The binder covers a largely helical surface of EspC, an excreted virulence factor from Citricoccus, where nonpolar side chains lie among scattered polar and charged ones. A minibinder of 91 residues, it meets this surface with two strands and a long helix. All structures and binding effects here are predicted by computation, not measured in a laboratory.

Target sequence: MATFEIDPVGAGAIVTNTDVHVEELRGNTDLKDALDDGISAADTASEVVSALQAIRDNIATPAQDNILGLCESRLVAASEVINAYLVASDEMRERGEISQDAVGSANDNLDWDQYGSVDLNEL

Starting binder: MKIEFKDKDGKVSATMTIEKDPDDPDKVKVKIEIEIKDDDGNVITLKQDLTVKKEYLGEVIKAFKKIVNALFRLFDFFGLDWDKLFKIFSN

Predicted complex (target, then binder):
């Protein structure tokens, strides 16, 4: 397992923003509506309607559901990593192994003010 | 004839295979296959076989392209950037 540092406030915000976008996409019906519009336009050609319905039900819907499910599993995993980091950080502080006043030997990788936030809308 | 799309990371692929129907010269057989690779290396496969008149093949191809575009947008947005999320704060 690789050791890394996390900004827990920033990481939590990214998880929350991603969850909002997953919920928006889960409610998005643009693909279904486009296929249903094609089905309605072809209602006099029953062979085309049956083919488009099969594609909608057996390909489009299950593919979207599987990808959204994968995104949800990643959100759960990210939340678990954040929680584990917070627990470990609290244990180190209680043991006196980490001092916030040790700025005299400053470590640039621990300066939280220099870390930016990630805009999930741009990913 | 075979139409194939893969996302840039190779984790989602979409294939359409079109062949003559040996029993009816006015029809074609179409096989649609979507593969989605999860983070553990498992592959989820979705398949649909169709037999349609040649004159309707255009509508089937249009639907396939719409599905591919939608899935690749969804996967690019959510599926690829979790390593980047955690690497922002570690080296």
């Amino acid at each position: 397992m690789a050791t890394f540092e996390i900004d827990p406030v920033g990481a939590g915000a990214i998880v929350t923003n991603t969850d909002v976008h997953v919920e928006e996409l889960r409610g998005n019906t643009d693909l279904k509506d486009a296929l249903d519009d094609g089905i309605s336009a072809a209602d006099t050609a029953s062979e085309v309607v049956s083919a488009l319905q099969a594609i909608r039900d057996n390909i489009a819907t299950p593919a979207q559901d599987n990808i959204l499910g994968l995104c949800e599993s990643r959100l759960v995993a990210a939340s678990e990593v954040i929680n584990a980091y917070l627990v470990a950080s609290d244990e180190m502080r209680e043991r006196g192994e980490i001092s916030q006043d040790a700025v005299g030997s400053a470590n640039d990788n621990l300066d939280w003010d220099q870390y930016g936030s990630v805009d999930l809308n741009e990913l | 004839m075979k139409i194939e799309f893969k996302d840039k990371d190779g984790k989602v692929s979409a294939t359409m295979t079109i062949e003559k129907d040996p029993d009816d010269p006015d029809k074609v057989k179409v096989k649609i296959e979507i593969e989605i690779k999860d983070d553990d290396g498992n592959v989820i496969t979705l398949k649909q076989d169709l037999t349609v008149k040649k004159e309707y093949l255009g509508e089937v191809i249009k639907a396939f392209k719409k599905i591919v575009n939608a899935l690749f947008r969804l996967f690019d947005f959510f599926g690829l950037d979790w390593d980047k999320l955690f690497k922002i704060f570690s080296n």

Each trial modifies the best design so far and is compared with it. Residues belong to the binder unless marked as the target's.

Problem: Lys53 hydrogen-bonds through backbone to target Glu47, and helix residue Ile67 rests against target Leu31, Ile55, Ile59 and Ala60. Does changing Lys53 to Arg and Ile67 to Arg strengthen predicted binding?

Solution: No, predicted binding weakens, and the starting design stays. The variant cannot be placed reliably on the target. A charge in the nonpolar patch around position 67 is a plausible cause, though neither replacement is tested alone.

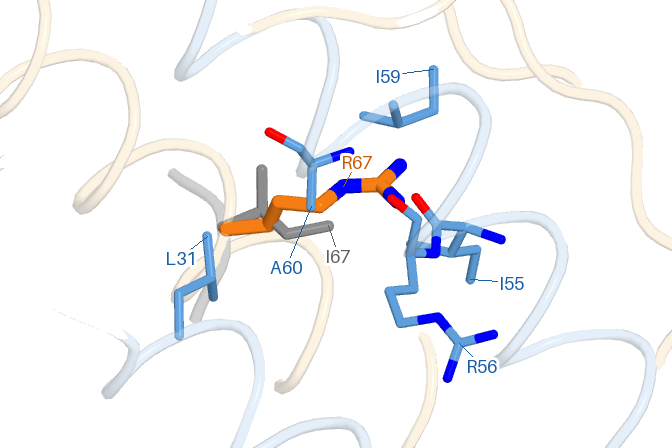
Ile67 to Arg, laid onto the earlier pose near target Leu31, Ile55 and Ile59, with the old side chain gray, the new orange and target residues blue. Each close-up shows one of several predicted models, with close polar atoms joined by dashes; the text follows the consensus of the predictions, so the two can differ.

Problem: Strand residue Gln48 touches target Ala54 and Ile59 and hydrogen-bonds to target Asn58, while Ser90 has no lasting contact. Should Gln48 to Leu and Ser90 to Lys go into affinity maturation?

Solution: Optional; predicted binding seems unaffected, and the pair is set aside. Leu48 lies against target Ala54, Ile55, Asn58 and Ile59, while Lys90 stays free. Added nonpolar contact may offset the lost hydrogen bond.

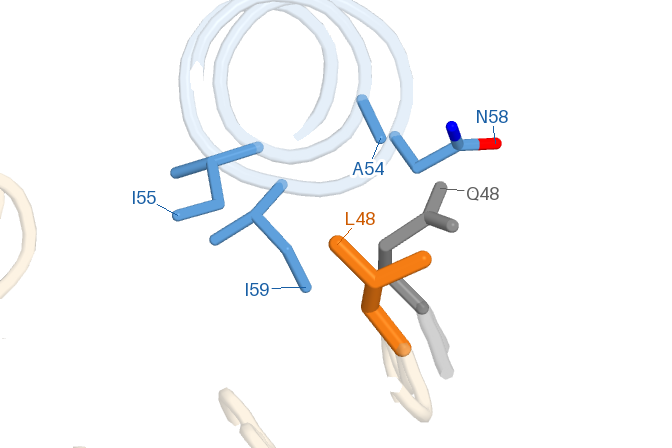
Gln48 to Leu beside target Ala54, Ile55, Asn58 and Ile59.

Problem: Strand residue Ile34 touches target Ile59, part of the patch under Ile67. Say we change Ile34 to Leu and Ile67 to Leu. Gain, loss or no real change?

Solution: No real change is predicted, so both isoleucines stay. The binder shifts, with Leu34 still on target Ile59 and Leu67 on target Leu35, Ile59 and Ala60. This patch apparently accepts either hydrophobic shape.

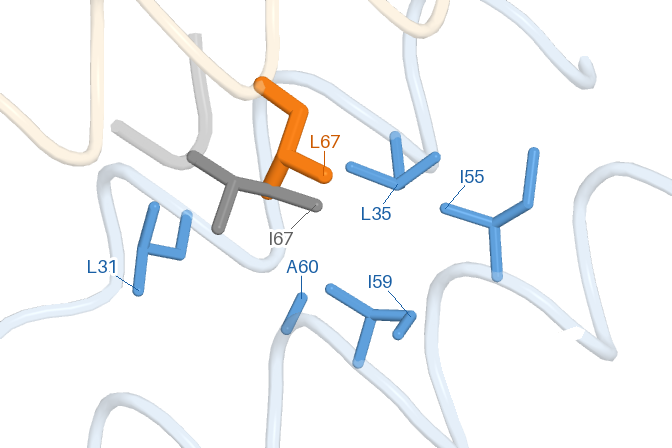
Ile67 to Leu among target Leu31, Leu35, Ile55, Ile59 and Ala60.

Problem: Strand residue Lys27 grazes target Glu47, and helix residue Ala63 just reaches target Leu35, Leu52 and Ile55. Do Lys27 to Arg and Ala63 to Val bring stronger predicted binding?

Solution: No; computed binding is about level, and neither is kept. Arg27 forms a salt bridge with target Glu47, and Val63 meets target Leu35 and Leu52. Ile67 loses target Ile59, however, which may cancel these additions.

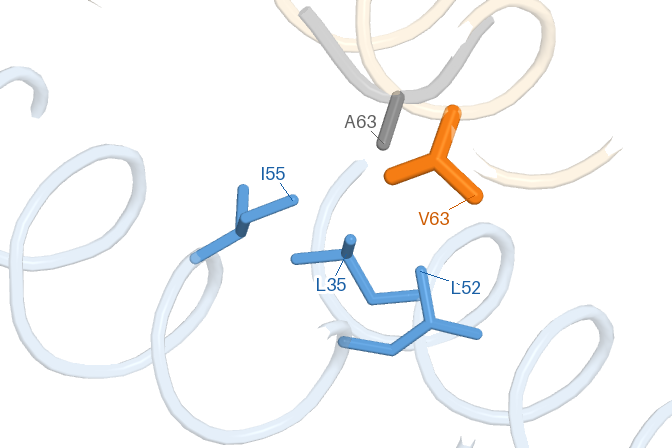
Ala63 to Val facing target Leu35, Leu52 and Ile55.

Problem: Farther along the helix, Asp81 has no stable partner, while Trp82 covers target Thr18, Arg74, Leu75 and Ala78. Should Asp81 to Val and Trp82 to Arg go forward?

Solution: Yes; predicted binding improves greatly, making this the best design so far. The pose shifts: Val81 settles on target Thr18 and Cys71, and Arg82 finds no steady contact. Phe77 gains target Val22 and Cys71, and Phe78 gains target Leu70. Trading a carboxylate for a nonpolar group and removing a bulky ring may together seat the helix better, but their shares cannot be separated.

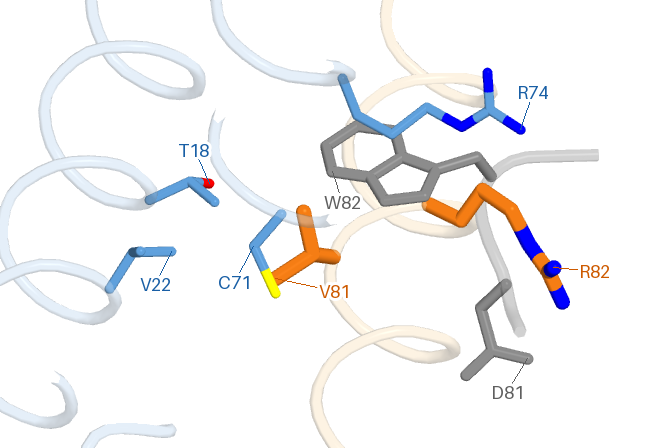
Asp81 to Val and Trp82 to Arg near target Thr18, Val22, Cys71 and Arg74, with the earlier binder laid onto the variant's pose.

Problem: Gln48 hydrogen-bonds to target Asn58, and Ile88, near the helix end, touches target Ala11 and Ile14. Say we change Gln48 to Val and Ile88 to Phe. Gain, loss or neither?

Solution: A predicted loss, so both are dropped. Val48 retains its neighbours without the hydrogen bond. Phe88 reaches target Ala11, Val15, Ala78, Val81 and Ile82, but Phe75 leaves target Ile67. The larger ring may win local contact at the expense of fit elsewhere.

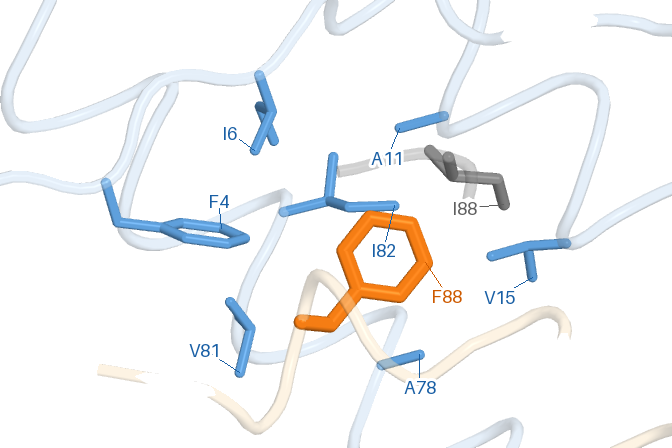
Ile88 to Phe near target Ala11, Val15, Val81 and Ile82, with the earlier binder laid onto the variant's pose.

Problem: Gln48 contacts target Ala54, Asn58 and Ile59, and helix residue Phe78 lies on target Leu70, Cys71 and Arg74. Do Gln48 to Arg and Phe78 to Leu tighten predicted binding?

Solution: No, modelled binding weakens sharply, and neither is kept. Arg48 holds only target Ile59. Leu78 keeps the ring's partners, adding target Ile67 and a backbone hydrogen bond to target Arg74, but Arg82 now sits near that same positive residue. Repulsion and the contacts lost at position 48 could both contribute.

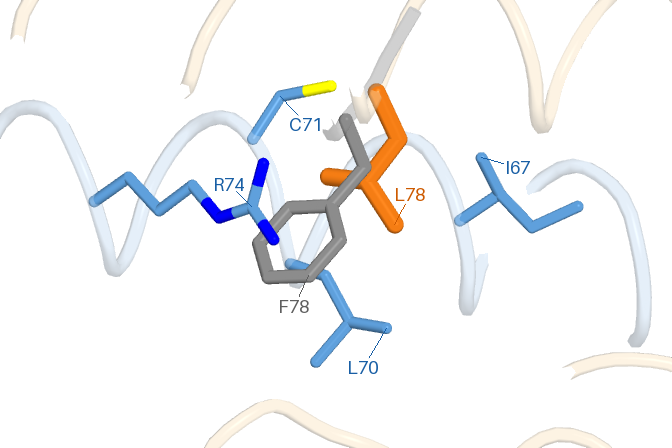
Phe78 to Leu beside target Ile67, Leu70, Cys71 and Arg74.

Problem: Strand residue Leu46 touches target Pro62 and Ala63, and helix residue Tyr56 touches target Ala45 and Val48. Should Leu46 to Pro and Tyr56 to Ser enter affinity maturation?

Solution: Optional; computed binding hardly moves, and they are left out. Pro46 meets target Ile59 and Ala63, while Ser56 hydrogen-bonds to target Glu47. These contacts may compensate for the old ones, although proline usually suits strands poorly.

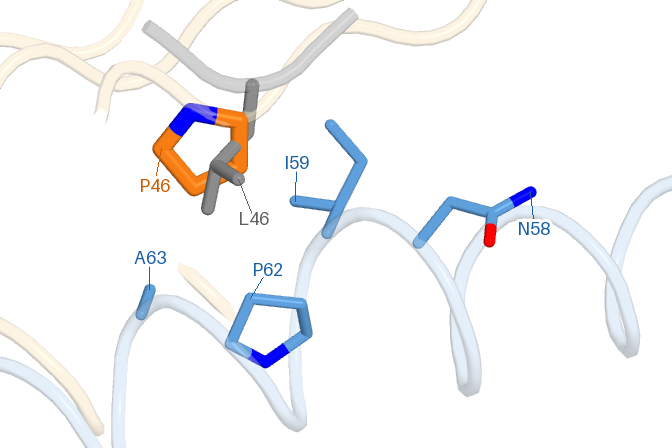
Leu46 to Pro near target Ile59, Pro62 and Ala63.

Problem: Gln48 bonds to target Asn58, and mid-helix Leu74 nestles against target Leu25, Gln64 and Ile67. Suppose we change Gln48 to Pro and Leu74 to Phe. Gain, loss or no real change?

Solution: A large predicted loss, and the pair is discarded. No dependable binding arrangement emerges, so contacts cannot explain it. Proline might distort the strand at this position, or phenylalanine might crowd the leucine's site.

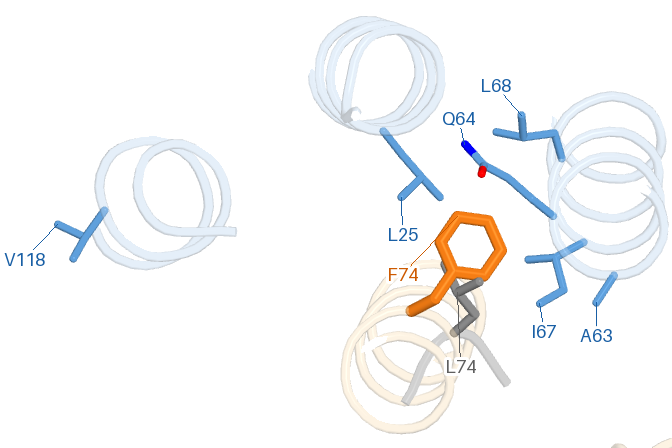
Leu74 to Phe among target Leu25, Gln64 and Ile67.

Problem: Strand residue Leu50 touches target Ala51 and Ile55, and helix residue Ala70 touches target Leu31. Do Leu50 to Asn and Ala70 to Leu strengthen predicted binding?

Solution: No, it is predicted to be much weaker, and neither stays. Asn50 keeps only target Ala51, while the binder's new Leu70 still meets target Leu31. A polar amide may suit this nonpolar surface badly, or position 70 may lack room for leucine.

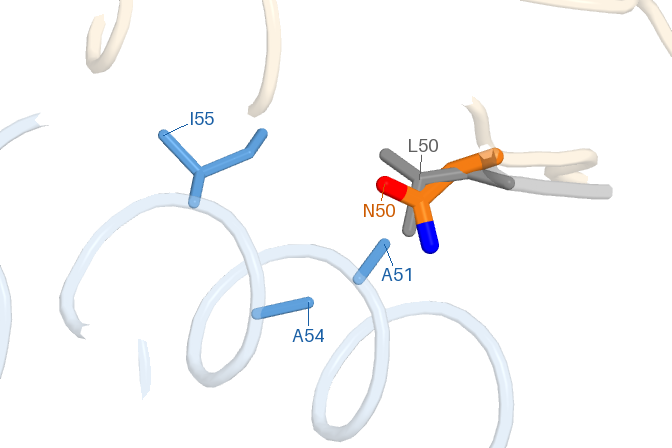
Leu50 to Asn beside target Ala51, Ala54 and Ile55.

Problem: On the strands, Lys37 makes no persistent contact, and Leu46 rests on target Pro62 and Ala63. Should Lys37 to Tyr and Leu46 to Trp go forward?

Solution: No; they seem to undermine predicted binding. Tyr37 finds no partner. Trp46 spreads over target Ile59, Pro62, Ala63 and Asn66, while Ile36 loses target Ala63 and Ile67, suggesting that the big ring displaces its neighbour.

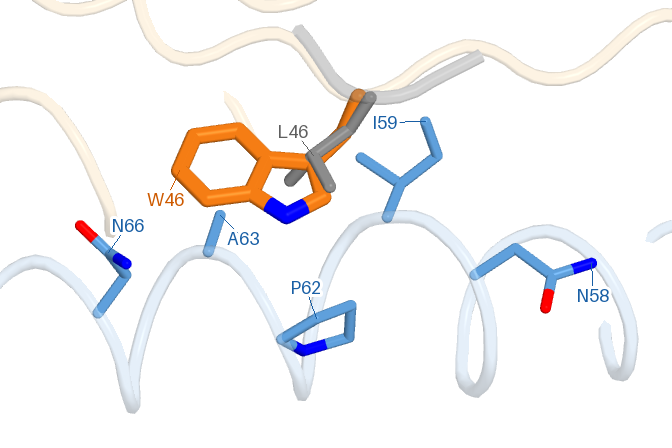
Leu46 to Trp near target Ile59, Pro62, Ala63 and Asn66.

Problem: On the helix, Leu71 touches target Ala63 and Ile67, and Phe77 sits among target His21, Val22, Leu25, Cys71, Trp112 and Tyr115. Say we change Leu71 to Lys and Phe77 to Tyr. Gain, loss or neither?

Solution: A heavy computed loss, so both are dropped. Lys71 has no steady hold on the target, and Tyr77 retains only target His21. Burying a charge or a hydroxyl in mostly nonpolar surroundings is costly, and either could be responsible.

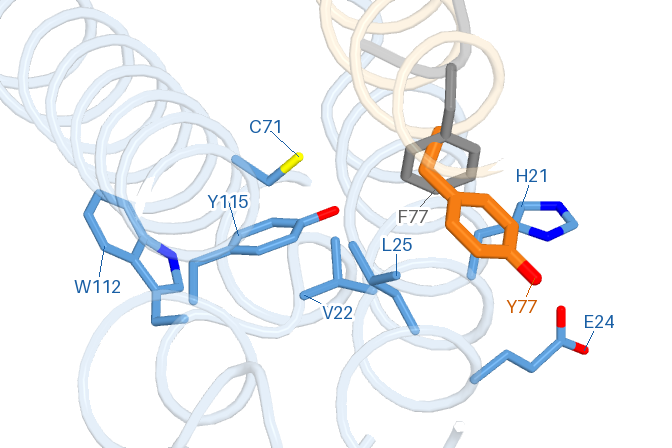
Phe77 to Tyr among target His21, Val22, Leu25, Trp112 and Tyr115.

Problem: On the strands, Ile32 touches target Ile55 and Ile59, and Leu50 touches target Ala51 and Ile55. Do Ile32 to Phe and Leu50 to Ala bring stronger predicted binding?

Solution: No; the prediction roughly matches the best design so far, which stays. Phe32 keeps both partners, and Ala50 keeps only target Ala51. Asn50 gives up the same contact, so that alone probably does not explain the earlier drop, unless Phe32 compensates here.

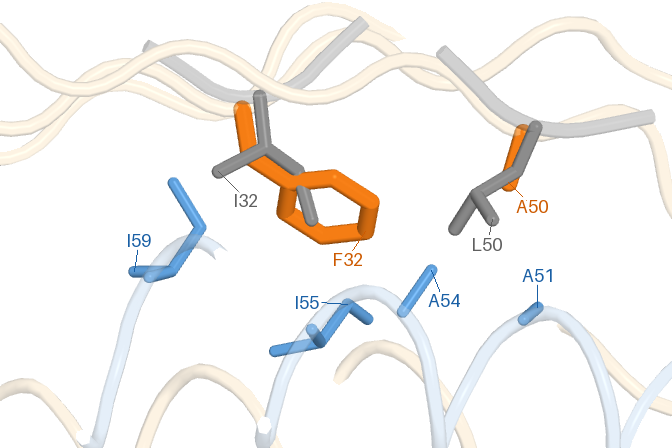
Ile32 to Phe and Leu50 to Ala beside target Ala51, Ile55 and Ile59.

Problem: Strand residue Ile36 leans on target Ala63 and Ile67, while helix residue Phe86 has no regular contact. Should Ile36 to Glu and Phe86 to Lys go into affinity maturation?

Solution: Yes; they seem to boost predicted binding and join the best design so far. Glu36 preserves both contacts and adds a hydrogen bond to target Asn66, and Arg73 gains target Val118. Lys86 stays off the target. Glutamate plausibly packs with its carbon stem while its tip bonds, though replacing an unused hydrophobic ring may also help.

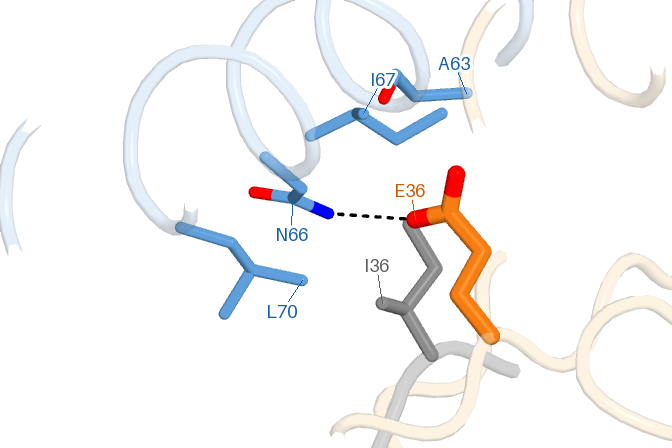
Ile36 to Glu near target Ala63, Asn66, Ile67 and Leu70.

Problem: Strand residue Lys47 only brushes target Ile59, as helix residue Lys65 does target Leu123. Say we change Lys47 to Ser and Lys65 to Arg. Gain, loss or no real change?

Solution: No real change is predicted, and the lysines stay. Both new side chains make the same glancing contacts, probably too marginal to matter.

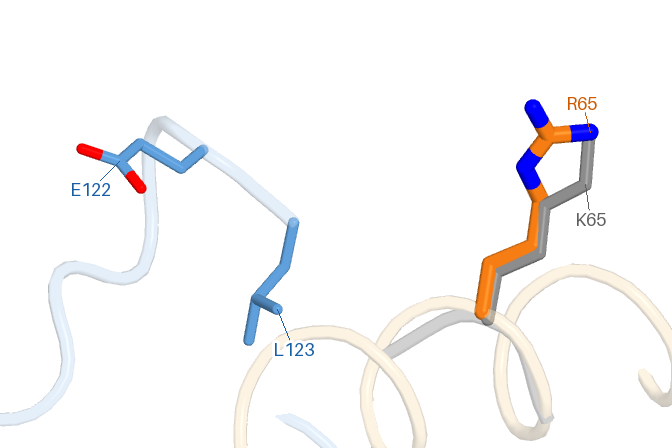
Lys65 to Arg beside target Glu122 and Leu123.

Problem: Lys65 skims target Leu123, and its helix neighbour Lys66 lightly touches target Leu31 and Ala34. Do Lys65 to Met and Lys66 to Arg strengthen predicted binding?

Solution: No; modelled binding is much the same, and neither is adopted. Met65 has no lasting contact, and Arg66 settles against target Ala34. Ala63 gains target Ile55 while Arg73 loses target Val118, small exchanges that may balance out.

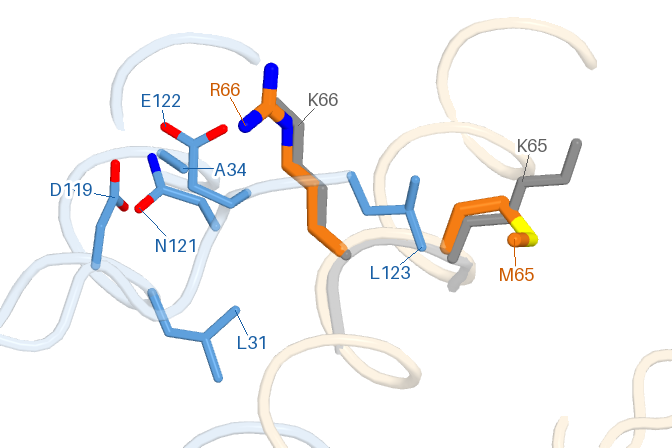
Lys65 to Met and Lys66 to Arg near target Leu31, Ala34 and Leu123.

The best design overall carries Ile36 to Glu, Asp81 to Val, Trp82 to Arg and Phe86 to Lys. It is predicted to bind far better than the start, with a confidently modelled interface.

Final binder: MKIEFKDKDGKVSATMTIEKDPDDPDKVKVKIEIEEKDDDGNVITLKQDLTVKKEYLGEVIKAFKKIVNALFRLFDFFGLVRDKLKKIFSN

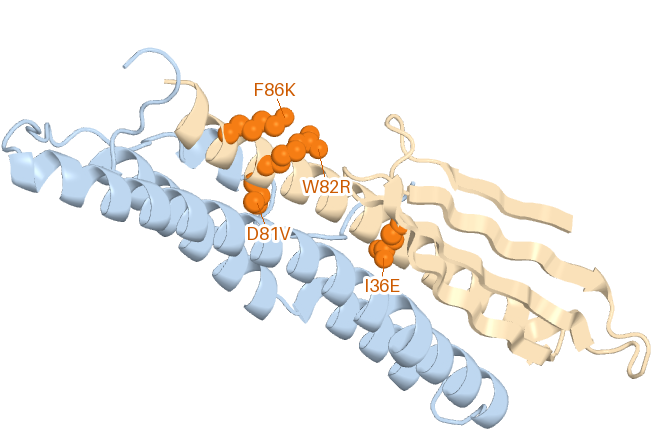
The whole final complex, with the target pale blue, the binder pale orange and side chains that differ from the start as orange spheres.

The predictions favor a helix with a continuous nonpolar face: isoleucine or leucine at 67, followed by Ala70, Leu71, Leu74, Phe77, Phe78, Val81, Leu85 and Ile88, with Val81 paired with Arg82. On the strands, they favor hydrophobic residues at 32 and 34 over target Ile59, glutamate at 36 beside target Asn66, and glutamine or leucine at 48. Salt bridges flank this face, from Asp39 to target Arg74 and from Lys84 to target Asp108 and Asp111.

Because replacements come in pairs, the cautions are inferences. The predictions disfavor charge at 67 or 71, added polarity at 50 or 77, valine, arginine or proline at 48, and extra bulk at 46, 70, 74 or 88. A side chain that reaches more of the target need not help, especially when its neighbours lose their own contacts.